Target, ribonuclease Z from a Flavobacteriales bacterium (possibly a single domain): MKIEHSENFVIVKKDTNQLENFIISLETKINNQLRDKNMIIDLLDFSELTSDLLKLFLKLIVICQKSNNSFVIVNNHINLNEVSDEMMVVPTIQEAKDIVEMEIIERELGM

Starting binder, a nanobody of 113 residues: DVQLQASGGGSVQAGGSLRLSCVASQNNIKFFFVGWYRQVPGSQRERVALIYKTRTLYAGSVEGRFTISRDNAKNSIYLQMNNLKPEDSAVYYCRATNNEEYWGQGTQVTVSS

Backbone model:
Amino acid sequence: MKIEHSENFVIVKKDTNQLENFIISLETKINNQLRDKNMIIDLLDFSELTSDLLKLFLKLIVICQKSNNSFVIVNNHINLNEVSDEMMVVPTIQEAKDIVEMEIIERELGM
Amino acid sequence: DVQLQASGGGSVQAGGSLRLSCVASQNNIKFFFVGWYRQVPGSQRERVALIYKTRTLYAGSVEGRFTISRDNAKNSIYLQMNNLKPEDSAVYYCRATNNEEYWGQGTQVTVSS
């Protein structure tokens, strides 16, 4: 996995590993090196992403929600009609950044 | 080929209100991310208000004063702007996204003190 740090978030790009292995590795980092970070998960190279496969992220989403951190998935191949409401999936990195930065502001205002 | 048409801008005194509208040219297109952005000449566009599914998000500078909404039956996105301030003066752009990104042409808002 490839990690890019910014002031308000980290971008984690899936490598060529299988999705389950990526998620296990990501969970380990979220609990350790990336604790309390707002997360953008770059899956743009994963054209086989389905709504069922997205459910593998639900545990990680709950971890980030409990620490008041954003968790946004980026993929432009999935049918967004099939994505559940508890998942934040957007088609571009810029949209993910927009959401994270506005969520930070919302949290600062005491939402 | 989808086009977004923004309208509703104008000049208003500080404390006044305006309602921006953004209409998509096609009825059968579903957008999952919609928003309003604004730009002052010489600056980058800044985020004003977003809708993603059932979530609404606002910039801190407009919270409590602006309301974003949408009407899927009319393929329209709205921005109700209340208690306008001179610093709200800008060109306002609507944005809508499904698997592709679309921008409106902009509508000018000018707030005089």

The site combined an acidic helical face (target E95, D98, E101, E103 and E106, interspersed with I99 and M102), a hydrophobic strand from M88 to V90, and the loops and short helix between N76 and D85. The nanobody met it with all three CDRs and part of its framework. Numbering is sequential along each chain, not an antibody scheme. All structures and effects on binding were computed, not measured. Each mutation was made in the template, meaning the best binder up to that point.

Against the template, Y to N at position 52 was predicted to leave a poorer binder. In CDR2, Y52 had lain against target M88, V89 and V90 and hydrogen-bonded to the V89 backbone. The mutant could not be placed reliably, but asparagine is probably too short and polar to cover this strand.

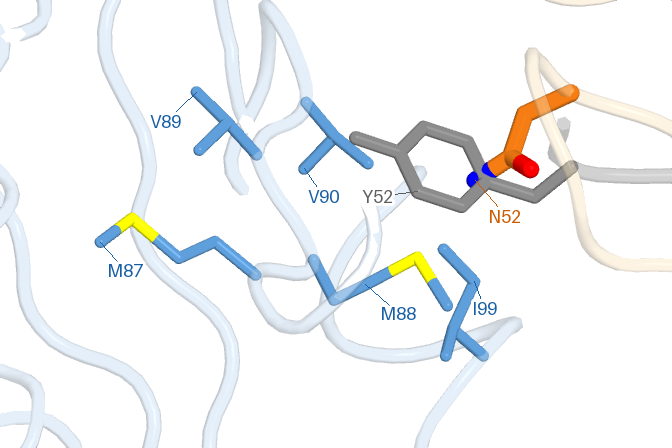
Y to N at binder position 52 near target M88, V89 and V90, with the old side chain gray, the new one orange and target residues blue. The close-ups each come from a single predicted structure, whose polar contacts are dashed; the text goes by what most predictions agree on, which may be fewer bonds.

The mutant with L to H at position 57 performed worse than the template in the prediction. L57, also in CDR2, had rested on target M102 and E103. No dependable pose emerged with histidine, whose polar ring may suit the methionine less well than leucine does.

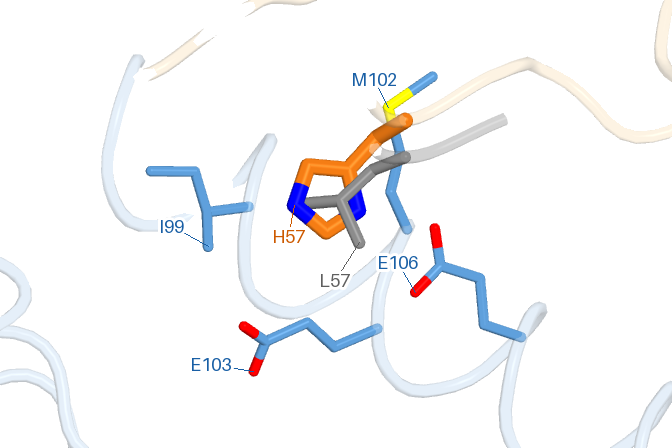
L to H at position 57, near target M102, E103 and E106.

Upon mutation of K to E at position 30, the modelled complex formed about as readily, and the template was retained. Both side chains hydrogen-bonded from CDR1 to target N81. An amide can donate or accept a hydrogen bond, which may explain why either charge was tolerated.

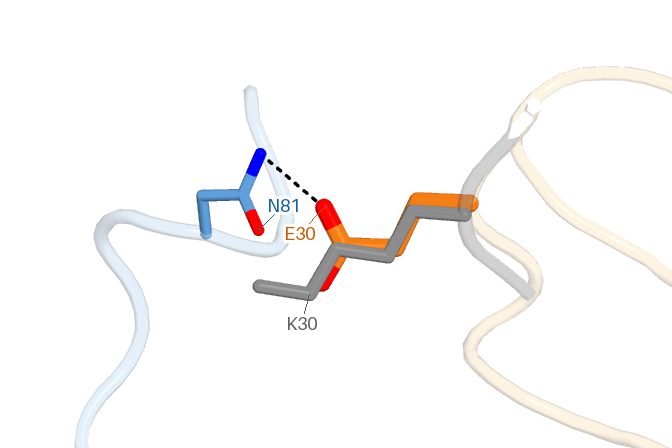
K to E at position 30, beside target N81.

With T to S at position 97, the interface was predicted to bind better, and this mutant became the template. In CDR3, serine kept threonine's hydrogen bond to target E95 but gave up its packing on P91 and E95. Elsewhere, binder E63 reached target M111, and binder R95 lost its salt bridge to target D98. Shedding the methyl group may have eased a tight fit, though the contacts did not show a clear cause.

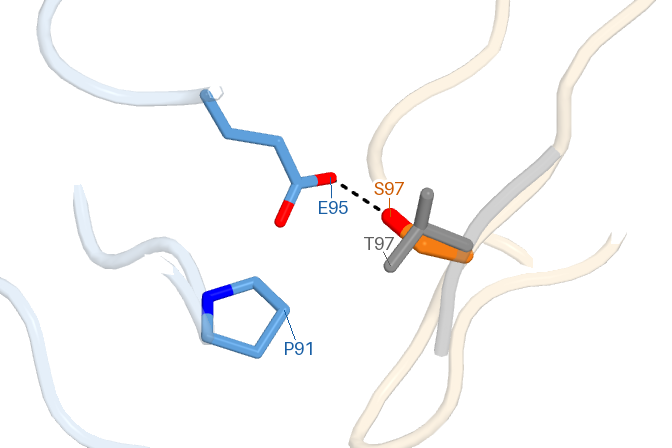
T to S at position 97, with target P91 and E95.

Relative to the template, R to T at position 95 seemed in the model to disfavor complex formation. The CDR3 arginine had packed on target E95 and formed a salt bridge with it. Threonine made no lasting contact, probably for lack of reach, and binder E101 now sat near the similarly charged target E95.

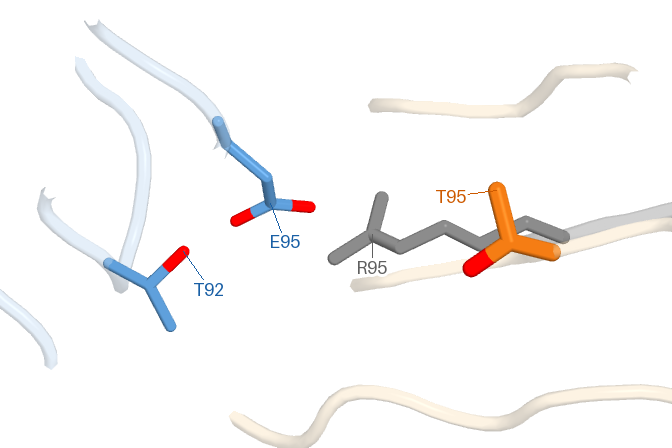
R to T at position 95, near target T92 and E95.

Y to F at position 52 weakened predicted affinity. Phenylalanine still packed on target M88 and V90 and also touched I99, but the V89 contact and its backbone hydrogen bond disappeared. Since the two side chains differ only by a hydroxyl, that group likely helped anchor the ring to the strand.

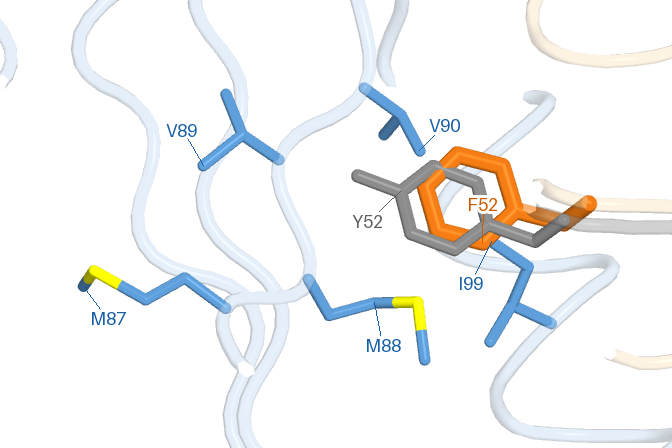
Y to F at position 52, with target M88, V89, V90 and I99.

N to D at position 99 was expected to leave a far poorer binder than the template. N99, in CDR3, had hydrogen-bonded to the backbone of target N76 and I78, and the mutant's pose was uncertain. Aspartate has a similar shape but cannot donate to backbone carbonyls, and it brings negative charge to an acidic target.

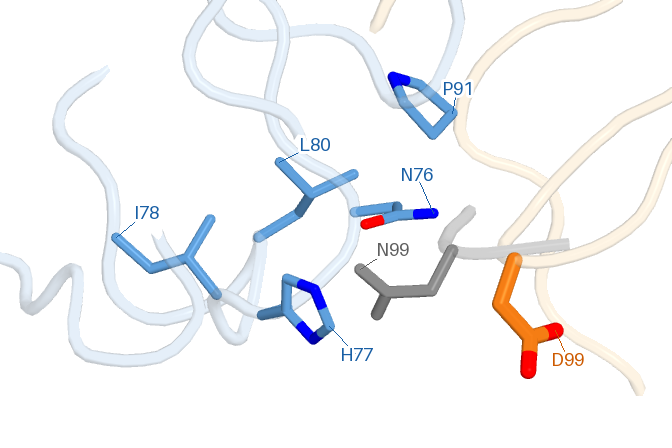
N to D at position 99, by the target loop from N76 to I78.

In the model, the mutant with R to Y at position 55 performed far worse than the template. From CDR2, R55 had packed on target E103 and formed salt bridges with E103 and E106. Tyrosine yielded no trustworthy pose, plausibly because a neutral ring cannot replace that charge pairing.

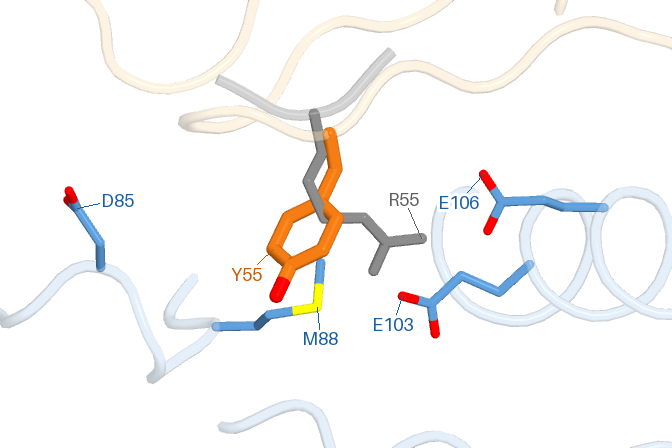
R to Y at position 55, laid onto the template's pose near target E103 and E106.

Upon mutation of S to W at position 97, the complex was predicted to form far less readily. Serine's hydrogen bond to target E95 gave way to an unresolved binding mode. Where even threonine had fared less well than serine, an indole probably had no room.

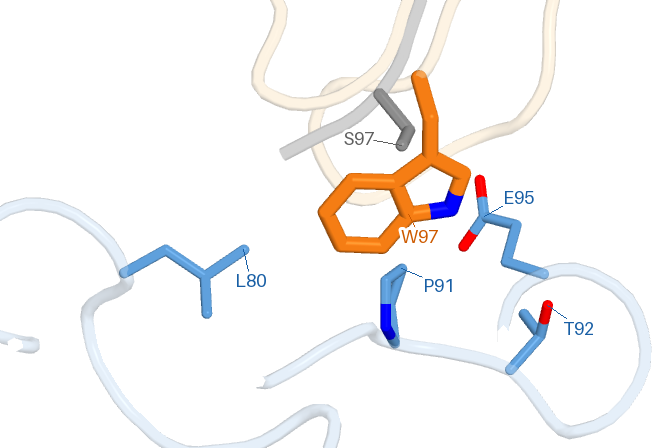
S to W at position 97, among target L80, P91, T92 and E95.

For S to G at position 97, the modelled interface bound worse, and the mutant could not be positioned with confidence. Glycine removes the hydroxyl available to target E95 and may loosen CDR3. Small size alone was evidently insufficient here.

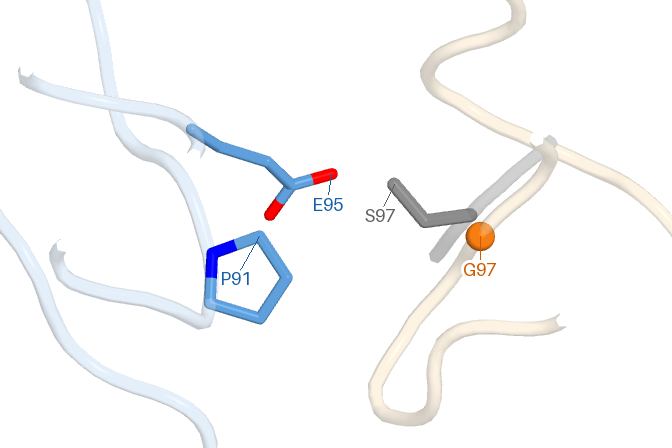
S to G at position 97, near target P91 and E95.

N to T at position 99 appeared in the prediction to disfavor complex formation. Threonine only grazed target N76, I78 and P91, without asparagine's backbone hydrogen bonds, perhaps because its hydroxyl could not reach as far. New salt bridges from binder K53 to target D85 and from binder R95 to target D98 did not compensate.

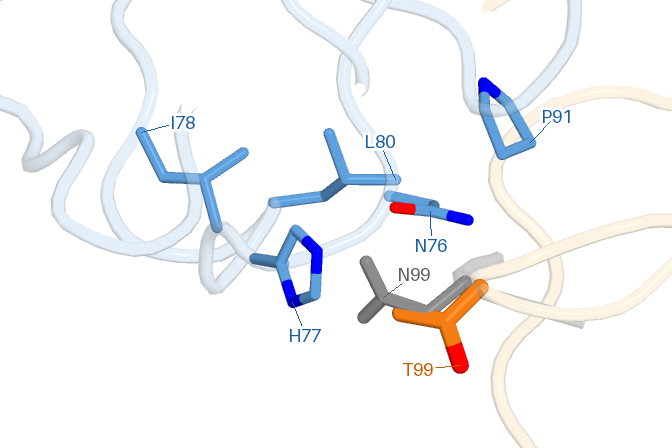
N to T at position 99, with target N76, I78 and P91.

R to H at position 95 greatly improved predicted affinity and was carried into the template alongside S97. Histidine still packed on target E95, with a hydrogen bond replacing the salt bridge. Binder K53 also paired with target D85, binder N99 packed on target N76, and binder E101 on target T92. A compact ring, longer than threonine but shorter than arginine, may have let CDR3 settle closer while still engaging the glutamate.

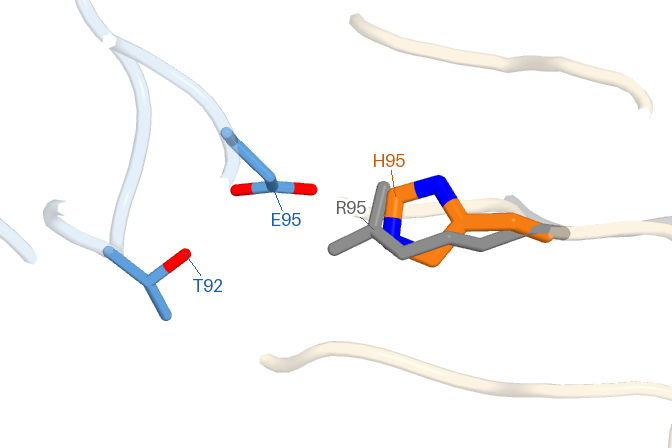
R to H at position 95, beside target T92 and E95.

Against this template, N to L at position 99 was predicted to leave a much poorer binder. Asparagine had both packed on target N76 and hydrogen-bonded to the N76 and I78 backbone, whereas leucine gave no reliable pose. Like the aspartate and threonine results, this suggested that the loop needed the amide itself.

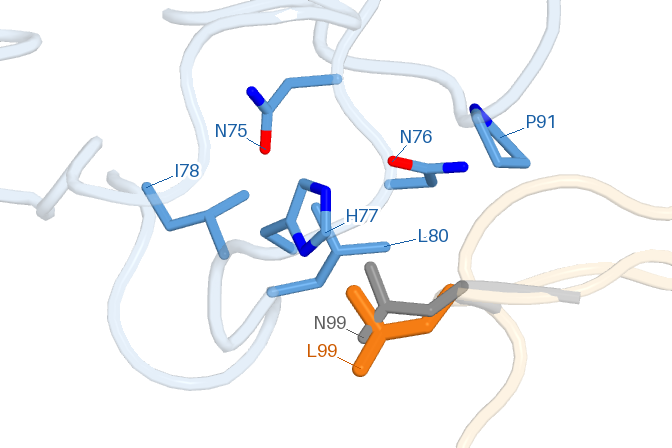
N to L at position 99, near target N76, H77 and I78.

The mutant with A to W at position 59 was computed to perform far worse than the template. In CDR2, A59 had only brushed target M102, and the mutant's placement was uncertain. Tryptophan may have crowded the helix or neighboring binder residues, so the light contact need not have meant spare room.

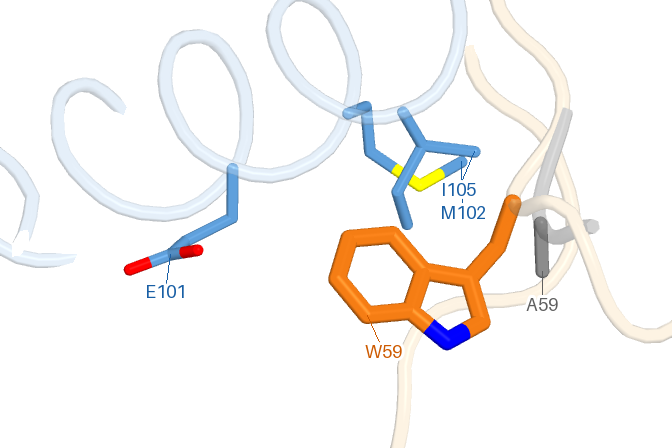
A to W at position 59, laid onto the template's pose near target E101, M102 and I105.

Upon mutation of K to S at position 53, the modelled complex formed far less readily. This CDR2 lysine had hydrogen-bonded to the backbone of target V83 and S84 and formed a salt bridge with D85. No credible pose was found with serine, which presumably lacked both the length and the charge to hold that loop.

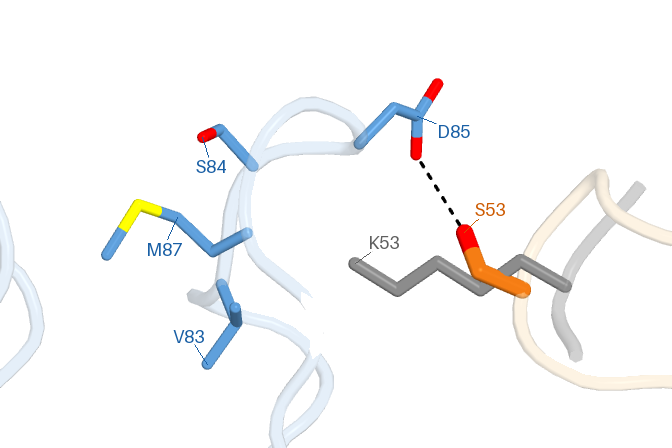
K to S at position 53, near target V83, S84 and D85.

With F to W at position 32, the interface was expected to bind worse. Either ring packed from CDR1 on target L80 and N81, but in the mutant binder K30 lost its hydrogen bond to N81 and binder E101 its packing on target E95. The larger ring may have displaced its neighbors without finding a new partner.

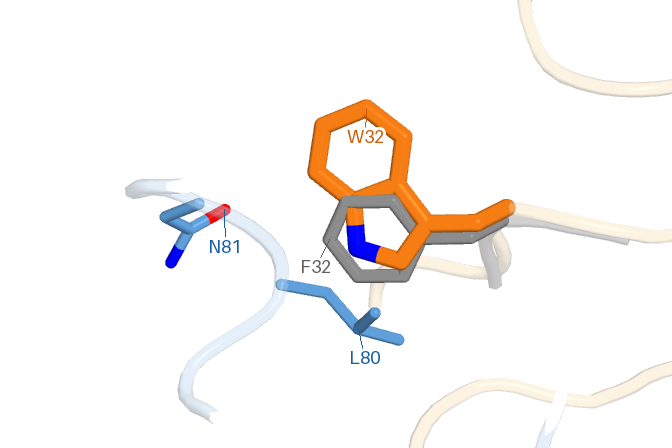
F to W at position 32, against target L80 and N81.

Relative to the template, E to R at position 101 seemed in the model to strongly disfavor complex formation. This CDR3 glutamate had packed on target T92 and E95 despite sharing E95's charge. Arginine kept that packing and removed the like-charge pairing, but formed no salt bridge, while binder H95 and N99 lost their packing on target E95 and N76, respectively. A disturbed CDR3 may have outweighed any electrostatic gain.

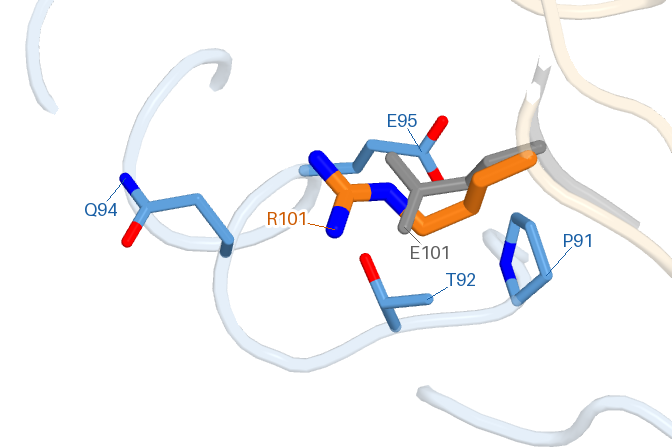
E to R at binder position 101, near target T92 and E95.

F to L at position 33 improved predicted affinity and joined the template. In CDR1, leucine packed on target E95 and I99 just as phenylalanine had, and binder L50 now reached I99 too. The smaller side chain probably allowed a snugger fit around the isoleucine.

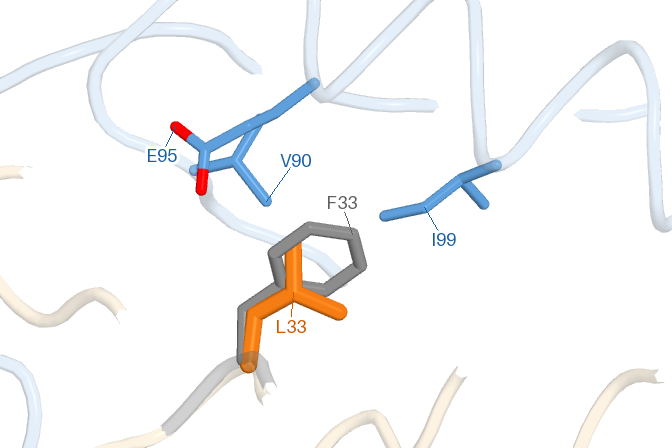
F to L at position 33, with target V90, E95 and I99.

Y to L at position 52 was predicted to leave a far poorer binder than the template. Leucine touched target M88 and I99 but lost V89, V90 and the backbone hydrogen bond. Binder L33 and L50 also came away from target I99, and binder L57 from target E106. Together with the asparagine and phenylalanine mutants, this implied that the strand needed both ring and hydroxyl.

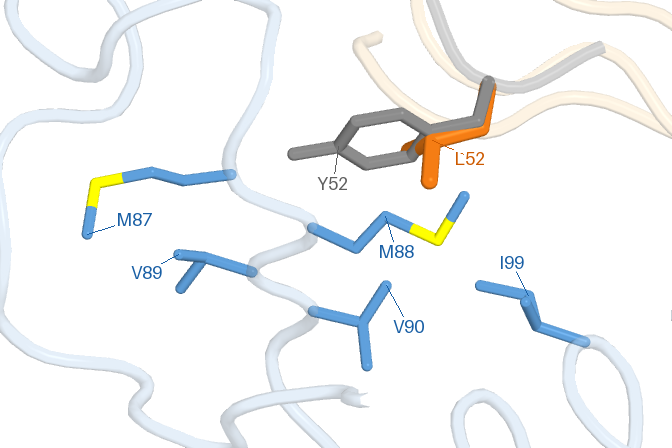
Y to L at position 52, with target M88, V89, V90 and I99.

The best design overall carried F to L at position 33, R to H at position 95 and T to S at position 97. It was predicted to bind far better than the starting nanobody, with a confidently modelled interface.

Final binder: DVQLQASGGGSVQAGGSLRLSCVASQNNIKFFLVGWYRQVPGSQRERVALIYKTRTLYAGSVEGRFTISRDNAKNSIYLQMNNLKPEDSAVYYCHASNNEEYWGQGTQVTVSS

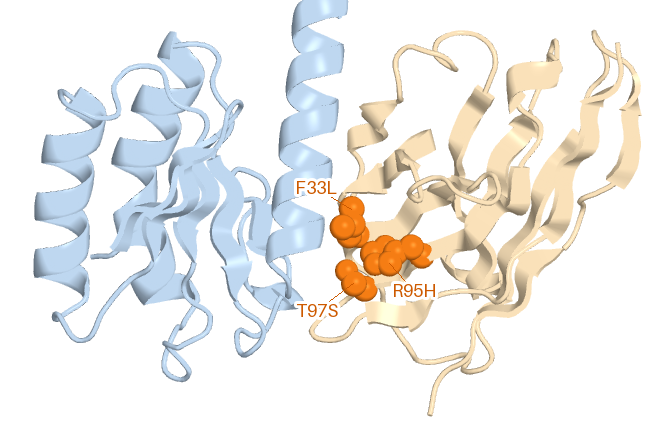
The whole final complex, with the target pale blue, the binder pale orange and the side chains that differ from the start as orange spheres.

The predictions favored a binder that held the target's exposed backbone with tyrosine at position 52 (to V89), lysine at 53 (to V83 and S84) and asparagine at 99 (to N76 and I78). Positive charge was favored where it found a partner, with binder K53 at target D85 and binder R55 at target E103 and E106. Around target E95, I99 and M102, compact side chains did best: histidine at 95, serine at 97, and leucine at 33 and 57. Binder Y37, R47 and L50 also met this helix around target D98, but were never varied.

The predictions argued against tryptophan at positions 32, 59 and 97, against trimming 95 to threonine or 97 to glycine, and against giving up the backbone hydrogen bonds. Only position 30 took a mutation with little effect. Nor did the acidic surface reward positive charge everywhere: near target E95, the model preferred histidine to arginine at binder position 95, and glutamate to arginine at binder position 101.